# An antibody Fv against a helix-turn-helix DNA binding domain protein

The surface that this antibody covers on its target, a helix-turn-helix DNA binding domain protein, is strongly acidic. Carboxylates project from helices and loops, with a few hydrophobic side chains set among them.

Target sequence: MSTPAQYRKKPVVVEALQWTGDNAEDLAEWATMPCHGAIPGSELICFMSMDDDEIFDTVESMRYDEFRAVGATAALWVNANQSWLPIKDGEWVVKDRLGFYPVEDGVFAETYEPVP

Starting Fv: VH: DVQLQESGPSLVKPSQTLSLTCSVTGDSIRGKFWSWIRKFPGNRLEYMGYVFTAGNTFYNPSLKSRISITRDTSKNQYYLDLNSVTTEDTATYYCANNALRYWGQGTLVTVSA VL: DIVLTQSPATLSVTPGNSVSLSCRASQSVGSGLHWYQQKSHESPRLLIKAASNLESGIPSRFSGSGSGTDFTLSINSVETEDFGMYFCQQAFDLSKTFGGGTKLEIK

Modelled complex:
Amino acid sequence: MSTPAQYRKKPVVVEALQWTGDNAEDLAEWATMPCHGAIPGSELICFMSMDDDEIFDTVESMRYDEFRAVGATAALWVNANQSWLPIKDGEWVVKDRLGFYPVEDGVFAETYEPVP
Amino acid sequence: DVQLQESGPSLVKPSQTLSLTCSVTGDSIRGKFWSWIRKFPGNRLEYMGYVFTAGNTFYNPSLKSRISITRDTSKNQYYLDLNSVTTEDTATYYCANNALRYWGQGTLVTVSA
Amino acid sequence: DIVLTQSPATLSVTPGNSVSLSCRASQSVGSGLHWYQQKSHESPRLLIKAASNLESGIPSRFSGSGSGTDFTLSINSVETEDFGMYFCQQAFDLSKTFGGGTKLEIK
């Protein structure tokens, strides 16, 4: 018979940057990861504002309409999902060893603290 | 309404450094890849490379030891430096965005003694 | 290195007729092949992205096809404004090699 046991999660220090609606260039330059494929030395830009001229090529036109419909102001490549996800002003972009993922501002405030 | 414009000398002597500026208006150059392309007499086009940040550049292997592409975000400009030029570097030089969708008007640089 | 061979080098056509321009890659580039038009004293203009995707603002008489090593740009009912140079460009690797071009001229 297997029964649950108690564990404590190990603390992890991560980098994070808040999407403010005005700092797309900072996020785009920070949120990059190695391109997996035949193009050596290239990097994938993992963050793009929905106002960027290249957004249609980045998320495809059909996904663009979906993102606009849910009120997205930017798109984030989440490597764990192998897809672009919509994000809104105020959400946080967190970097871990697998890539980038979004965290809502309220959740970020409850679960993360600055490192002294 | 993004616009690119090349500027720099139209005549460079052999063995000197060819230096060009691309001025970008209508958007910030931060967070994007920016390219240089040249067109030789006889209509042959060559992709020269790109800059994204100081530590993230690509240079065509045929030019690798001679080429440098840099940027200045405070001026919203990026630059081409091509060292040790010869008459074979005579071409029209274009700046362009990463997708090669938006191009400058081009500037002819002649390398001649 | 990926070499792109365009043929023919020059193509003479009477306006109203249709033409096809060929681009052949020395190795597979998948669908990573773009087409550009360049008229005299102008910068290159992107026509077709990723083998077959027509750019916004490009007339529907332009179309692209192919994958791997063999690619075709077709112009249905050529207009006088279409005369000029046409280049293919591979976007499979960072070298972004261009083809040698095809000159489309009035017959």

Residues of the binder's heavy and light chains carry the prefixes H: and L:, and unprefixed residues belong to the target. Numbering is sequential along each chain and follows no antibody scheme. Every structure and outcome here is a computational prediction, with no laboratory measurement behind it. Each step modifies the running best, initially the starting Fv, and is compared with it.

## Step 1: H:R30K

Variant H:R30K is predicted to lower affinity. In CDR-H1, H:Arg30 lies against Glu25 and Glu29 and forms salt bridges with Asp26 and Glu29. With lysine, no reliable binding pose emerges. Since the charge is retained, the site may need arginine's broad guanidinium group, which can span several carboxylates. The starting Fv is kept.

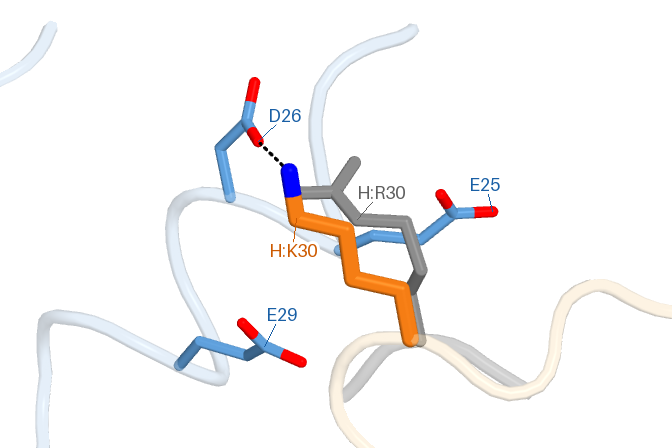
H:R30K near Glu25, Asp26 and Glu29, with the old side chain gray, the new one orange and target residues blue. Only one of the repeated predictions is pictured each time, with dashes for its possible hydrogen bonds; the text counts only contacts that most of the models share.

## Step 2: H:F33Y, H:F52Y and H:R101W

With H:F33Y, H:F52Y and H:R101W, the modelled complex seems more loosely bound. H:Phe33 in CDR-H1 and H:Phe52 in CDR-H2 both rest on Ile45, and the latter also meets Glu29 and Thr32. H:Arg101 in CDR-H3 pairs with Asp57. The variant adds two hydroxyls near a nonpolar contact and removes a charge partner, but its pose is too uncertain to assign blame. All three substitutions are dropped.

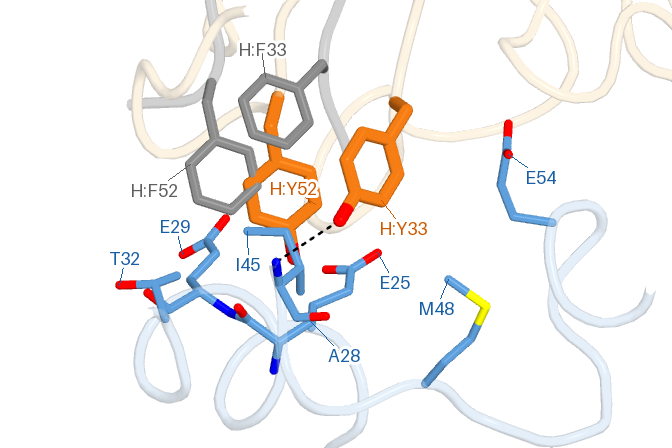
H:F52Y and H:F33Y, with target residues including Glu29, Thr32 and Ile45.

## Step 3: H:F33P

With H:F33P, predicted affinity rises sharply. Proline keeps the contact that phenylalanine made with Ile45, and hydrogen bonds appear in CDR-H3: H:Asn97 to Asp53, H:Asn98 to Glu54, and H:Arg101 to the Asp53 backbone. The smaller, rigid ring may let that loop settle closer to the target. This variant becomes the running best.

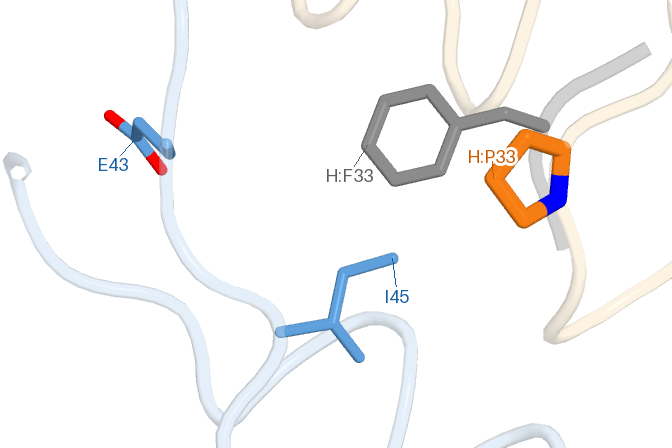
H:F33P beside Glu43 and Ile45.

## Step 4: H:G31L, H:K32L and H:F52Y

Against the running best, the combination of H:G31L, H:K32L and H:F52Y is computed to bind far more weakly. Beforehand, the backbone of H:Gly31 hydrogen-bonds to Glu29, H:Lys32 grazes Asp52, and H:Phe52 sits against Ala28, Glu29 and Ile45. The variant cannot be placed with confidence. Two leucines may suit this acidic patch poorly, though their effect cannot be separated from the tyrosine's. None is kept.

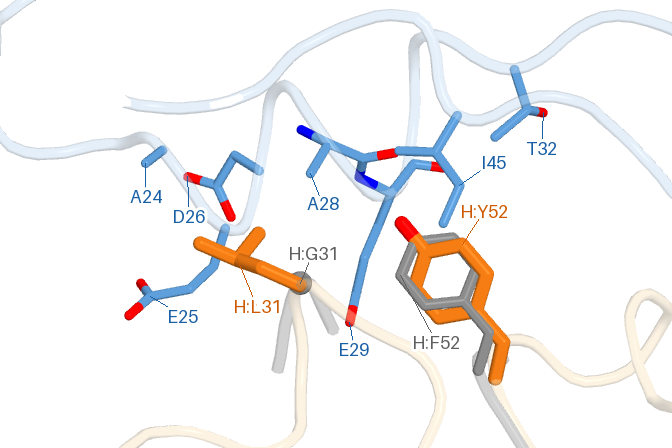
H:F52Y and H:G31L, overlaid on the earlier design's pose, near Glu25, Ala28, Glu29 and Ile45.

## Step 5: H:R30S and H:F52L

For the variant with H:R30S and H:F52L, predicted binding deteriorates severely. Serine cannot reproduce the arginine's salt bridges to Asp26 and Glu29, and leucine offers less surface than phenylalanine to Ala28, Glu29 and Ile45. Either loss could explain why no dependable pose is found, and both substitutions are discarded.

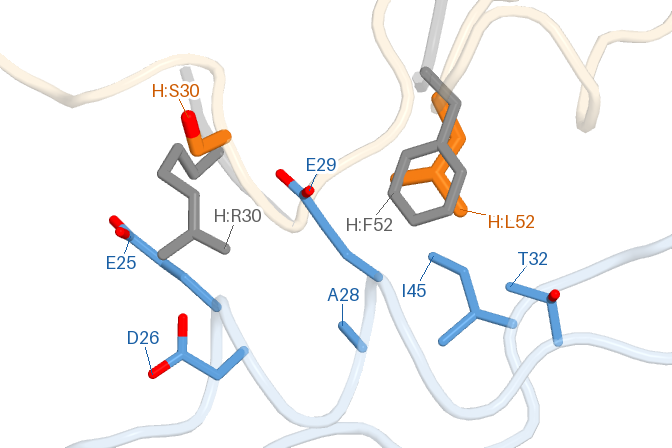
H:F52L and H:R30S, with target residues including Asp26, Glu29 and Ile45.

## Step 6: H:G31M

H:G31M is expected to leave the binder much less potent at binding the target. The backbone hydrogen bond from H:Gly31 to Glu29 gives way to an unresolved binding mode. That bond brings the main chain close to the target helix, probably leaving little room for a side chain. Glycine stays.

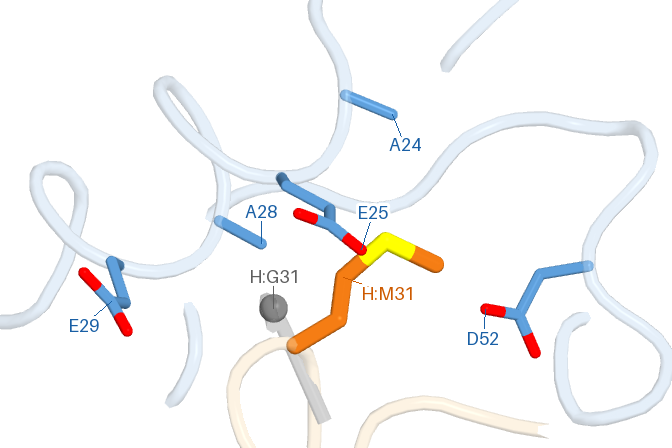
H:G31M near Ala24, Glu25, Ala28, Glu29 and Asp52.

## Step 7: H:N56Y and L:A91S

The variant carrying H:N56Y and L:A91S is predicted to enhance affinity. In CDR-H2, H:Asn56 only brushes Thr32 and Glu43, whereas tyrosine lays its ring against Pro34 and Leu44. In CDR-L3, L:Ala91 has no persistent contact, and serine just reaches Pro40 and Gly41.

The binder shifts: H:Lys32 gains a salt bridge to Glu54 and H:Tyr50 meets Leu44, while H:Asn97 and H:Arg101 lose bonds to Asp53 and H:Phe52 leaves Glu29. Added hydrophobic packing may outweigh these losses, although neither substitution is tested alone. Both are carried forward.

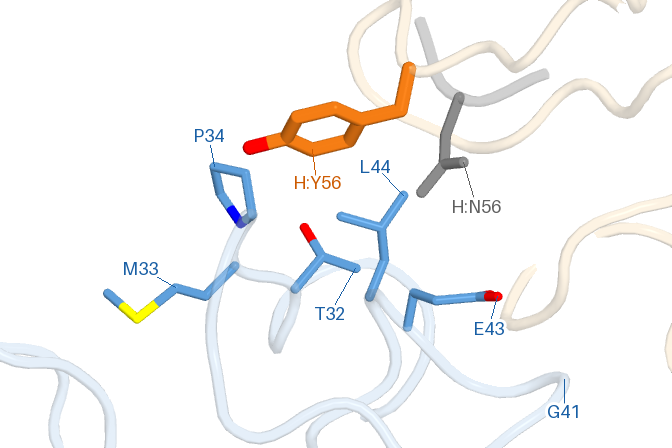
H:N56Y, with target residues including Thr32, Pro34, Glu43 and Leu44.

## Step 8: H:G31Q

With H:G31Q, the modelled complex seems far more loosely bound. Glycine again supplies a backbone hydrogen bond to Glu29, and the variant has no trustworthy pose. Polar glutamine fares as poorly as methionine, which suggests that the obstacle is size or backbone geometry. The running best stands.

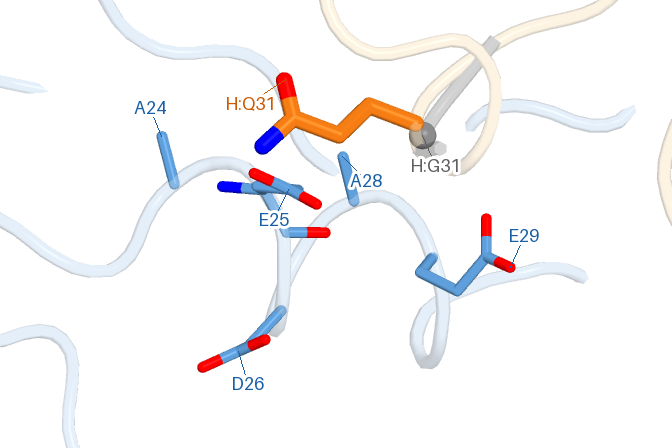
H:G31Q, overlaid on the earlier design's pose, near Glu25, Asp26, Ala28 and Glu29.

## Step 9: H:G31S

With H:G31S, computed affinity falls. The backbone bond to Glu29 is replaced by glancing contacts with Ala28, Ile45 and Asp52. H:Lys32 loses salt bridges to Asp53 and Glu54, H:Phe52 leaves Ile45, and H:Asp27 approaches the like-charged Asp53. New packing by H:Lys32 on Ile45 and H:Tyr56 on Thr32 apparently fails to compensate. Even a small side chain seems to disturb this loop, so glycine is retained.

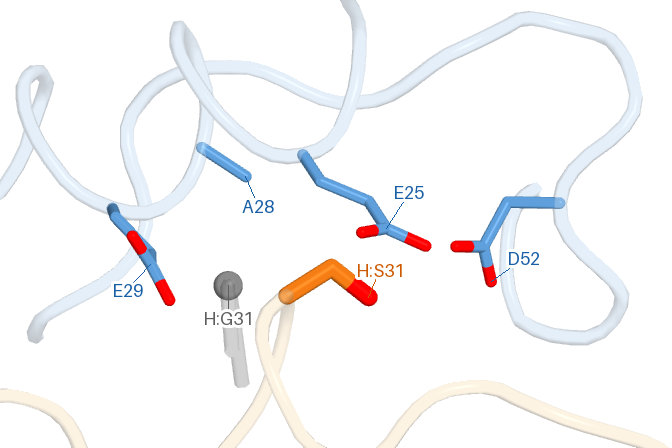
H:G31S near Glu25, Ala28, Glu29 and Asp52.

## Step 10: H:Y56N, H:N98R and H:Y102R

Relative to the running best, H:Y56N, H:N98R and H:Y102R together give stronger predicted binding. In CDR-H3, H:Arg98 trades asparagine's hydrogen bonds with Glu54 and the Gly41 backbone for a salt bridge to Glu54. H:Arg102 makes a salt bridge to Asp53 where tyrosine made a hydrogen bond. The restored H:Asn56 gives up Pro34 and Leu44 but lies against Glu43 and bonds to its backbone.

The pose moves again. H:Tyr50 bonds to Ser42 and H:Phe52 regains Ala28 and Glu29, while H:Lys32 loses its salt bridges to Asp52 and Asp53. Matching an acidic loop with arginines is a plausible source of the gain, but the three effects are not separated. All pass into the running best.

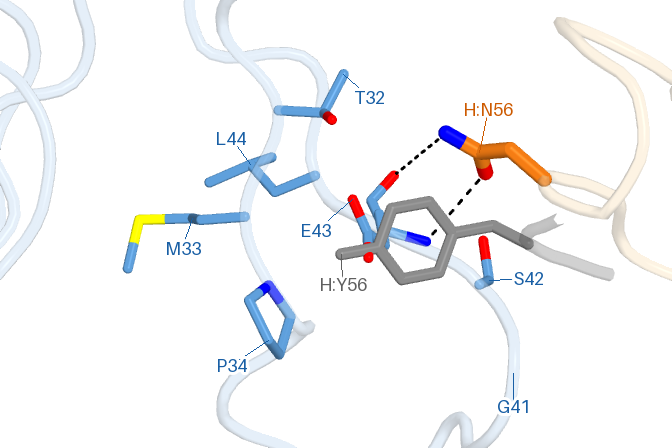
H:Y56N, with target residues including Pro34, Ser42, Glu43 and Leu44.

## Step 11: H:F52L, H:A99R and L:H34N

For the variant with H:F52L, H:A99R and L:H34N, predicted binding deteriorates greatly. H:Leu52 keeps Ile45 but loses Ala28 and Glu29. In CDR-H3, H:Ala99 nestles against Asp53 and Glu54; arginine forgoes Asp53, pairs with Glu54 and hydrogen-bonds to Thr58. In CDR-L1, asparagine loses the hydrogen bond from L:His34 to Asp57.

As the binder repositions, L:Lys49 meets Asp57, but H:Arg30 no longer presses on Glu29, and the bonds from H:Tyr50 and H:Asn56 break. An extra salt bridge seems insufficient to offset so much disruption. The set is rejected.

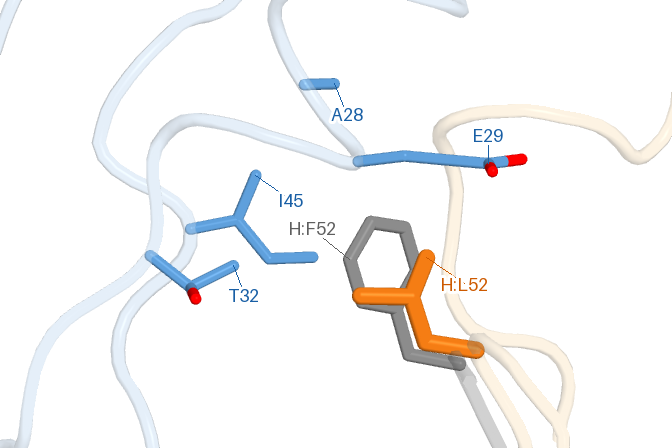
H:F52L beside Ala28, Glu29, Thr32 and Ile45.

## Step 12: L:S31N, L:N53S and L:S95L

L:S31N, L:N53S and L:S95L are expected to leave the binder about equally potent at binding the target. Light-chain positions 31 and 95 make no lasting contact before or after. In CDR-L2, serine loses the packing of L:Asn53 against Phe56, apparently a dispensable contact. Meanwhile, a backbone hydrogen bond from H:Thr57 to Ser42 replaces the bond from H:Tyr50. The running best is unchanged.

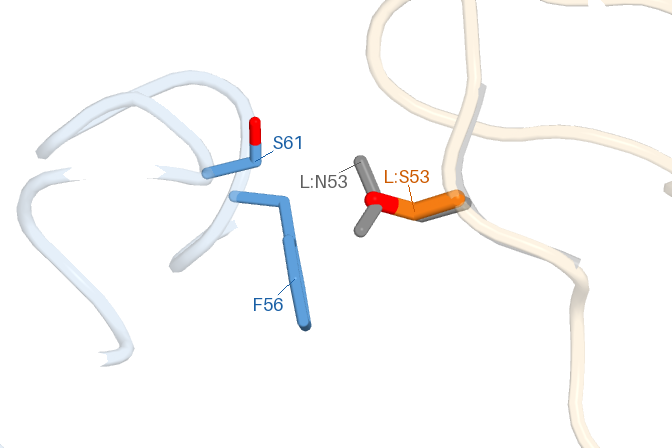
L:N53S near Phe56 and Ser61.

## Step 13: H:A99Q

Variant H:A99Q is predicted to lower affinity substantially. Alanine fits against both Asp53 and Glu54, but glutamine retains only Glu54. Although H:Phe52 gains Thr32, hydrogen bonds disappear from H:Tyr50 to Ser42, H:Asn56 to Glu43 and H:Asn97 to Asp53. The first two also break in the variant containing H:Arg99, suggesting that a long side chain here unsettles distant contacts. Alanine stays.

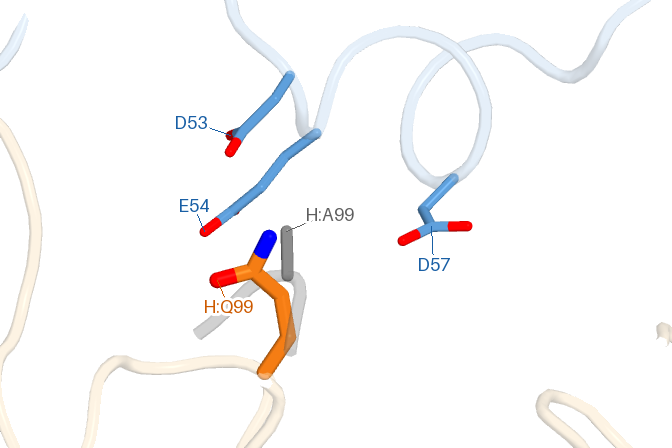
H:A99Q near Asp53, Glu54 and Asp57.

## Step 14: H:S28N and L:S91A

With H:S28N and L:S91A, the modelled complex seems about as tightly bound. Position 28 in CDR-H1 only skims Glu25 with either side chain. L:Ser91 by now hydrogen-bonds to Asp57, which alanine merely brushes, so that bond appears inessential. Ser42 again switches partners from H:Tyr50 to H:Thr57. Neither substitution is adopted.

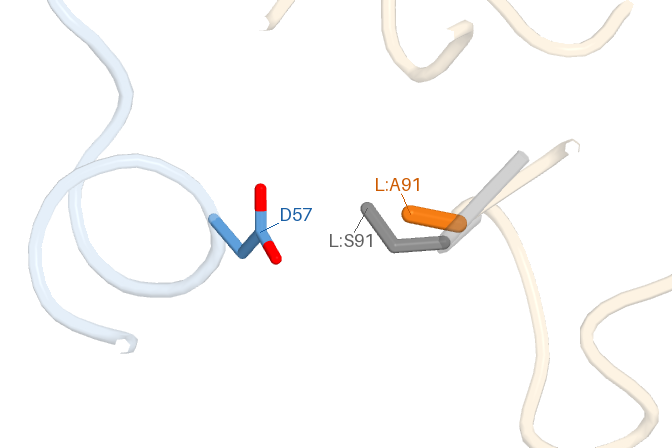
L:S91A beside Asp57.

## Step 15: H:R30S, H:P33L and H:F58H

With H:R30S, H:P33L and H:F58H, predicted affinity falls steeply. The substitutions remove arginine's salt bridges to Glu25, Asp26 and Glu29, replace the compact proline on Ile45, and put a more polar ring where H:Phe58 of CDR-H2 rests on Ile39. No convincing pose remains, and the individual costs are unknown. All three are set aside.

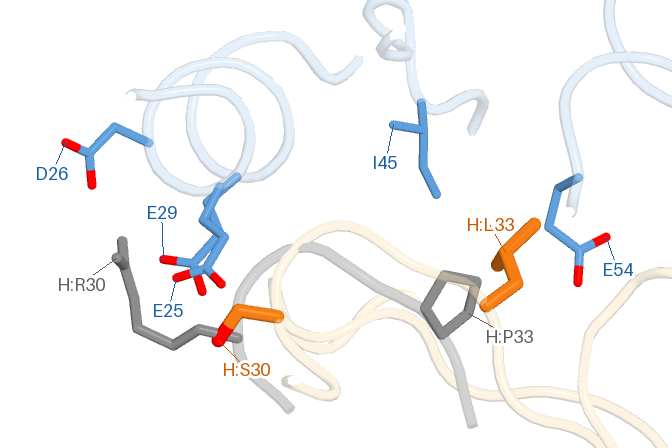
H:R30S and H:P33L near Glu25, Asp26, Glu29, Ile45 and Glu54.

## What this target wants from a binder

The best design comes from step 10 and differs from the start by H:F33P, H:N98R, H:Y102R and L:A91S. Its interface is modelled with confidence, and it is predicted to bind far better than the starting Fv.

Final Fv: VH: DVQLQESGPSLVKPSQTLSLTCSVTGDSIRGKPWSWIRKFPGNRLEYMGYVFTAGNTFYNPSLKSRISITRDTSKNQYYLDLNSVTTEDTATYYCANRALRRWGQGTLVTVSA VL: DIVLTQSPATLSVTPGNSVSLSCRASQSVGSGLHWYQQKSHESPRLLIKAASNLESGIPSRFSGSGSGTDFTLSINSVETEDFGMYFCQQSFDLSKTFGGGTKLEIK

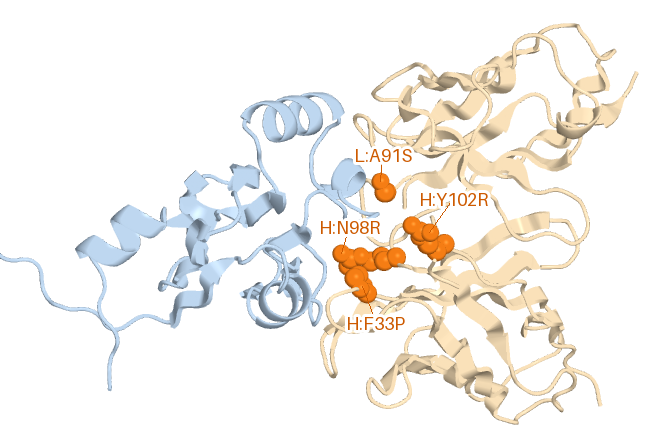
The whole final complex, with the target pale blue, the binder pale orange and side chains that differ from the start as orange spheres.

The predictions favor arginines facing two acidic patches. H:Arg30 engages Glu25, Asp26 and Glu29, supported at Glu29 by framework H:Arg71. H:Arg98 pairs with Glu54, and H:Arg101 and H:Arg102 with Asp53.

They also favor compact residues where the chains approach closely: H:Gly31 at Glu29, H:Pro33 on Ile45, and H:Ala99 against Asp53 and Glu54. H:Phe52 and H:Phe58 supply nonpolar rings for Ile45 and Ile39, though neither is varied alone. The light chain's contacts with Phe56 and Asp57 appear more forgiving at positions 53 and 91.

The changes to avoid, by these predictions, are a side chain at heavy position 31, a long one at 99, and replacement of H:Arg30, even by lysine. Positive charge suits this surface, but seemingly only where its shape also fits.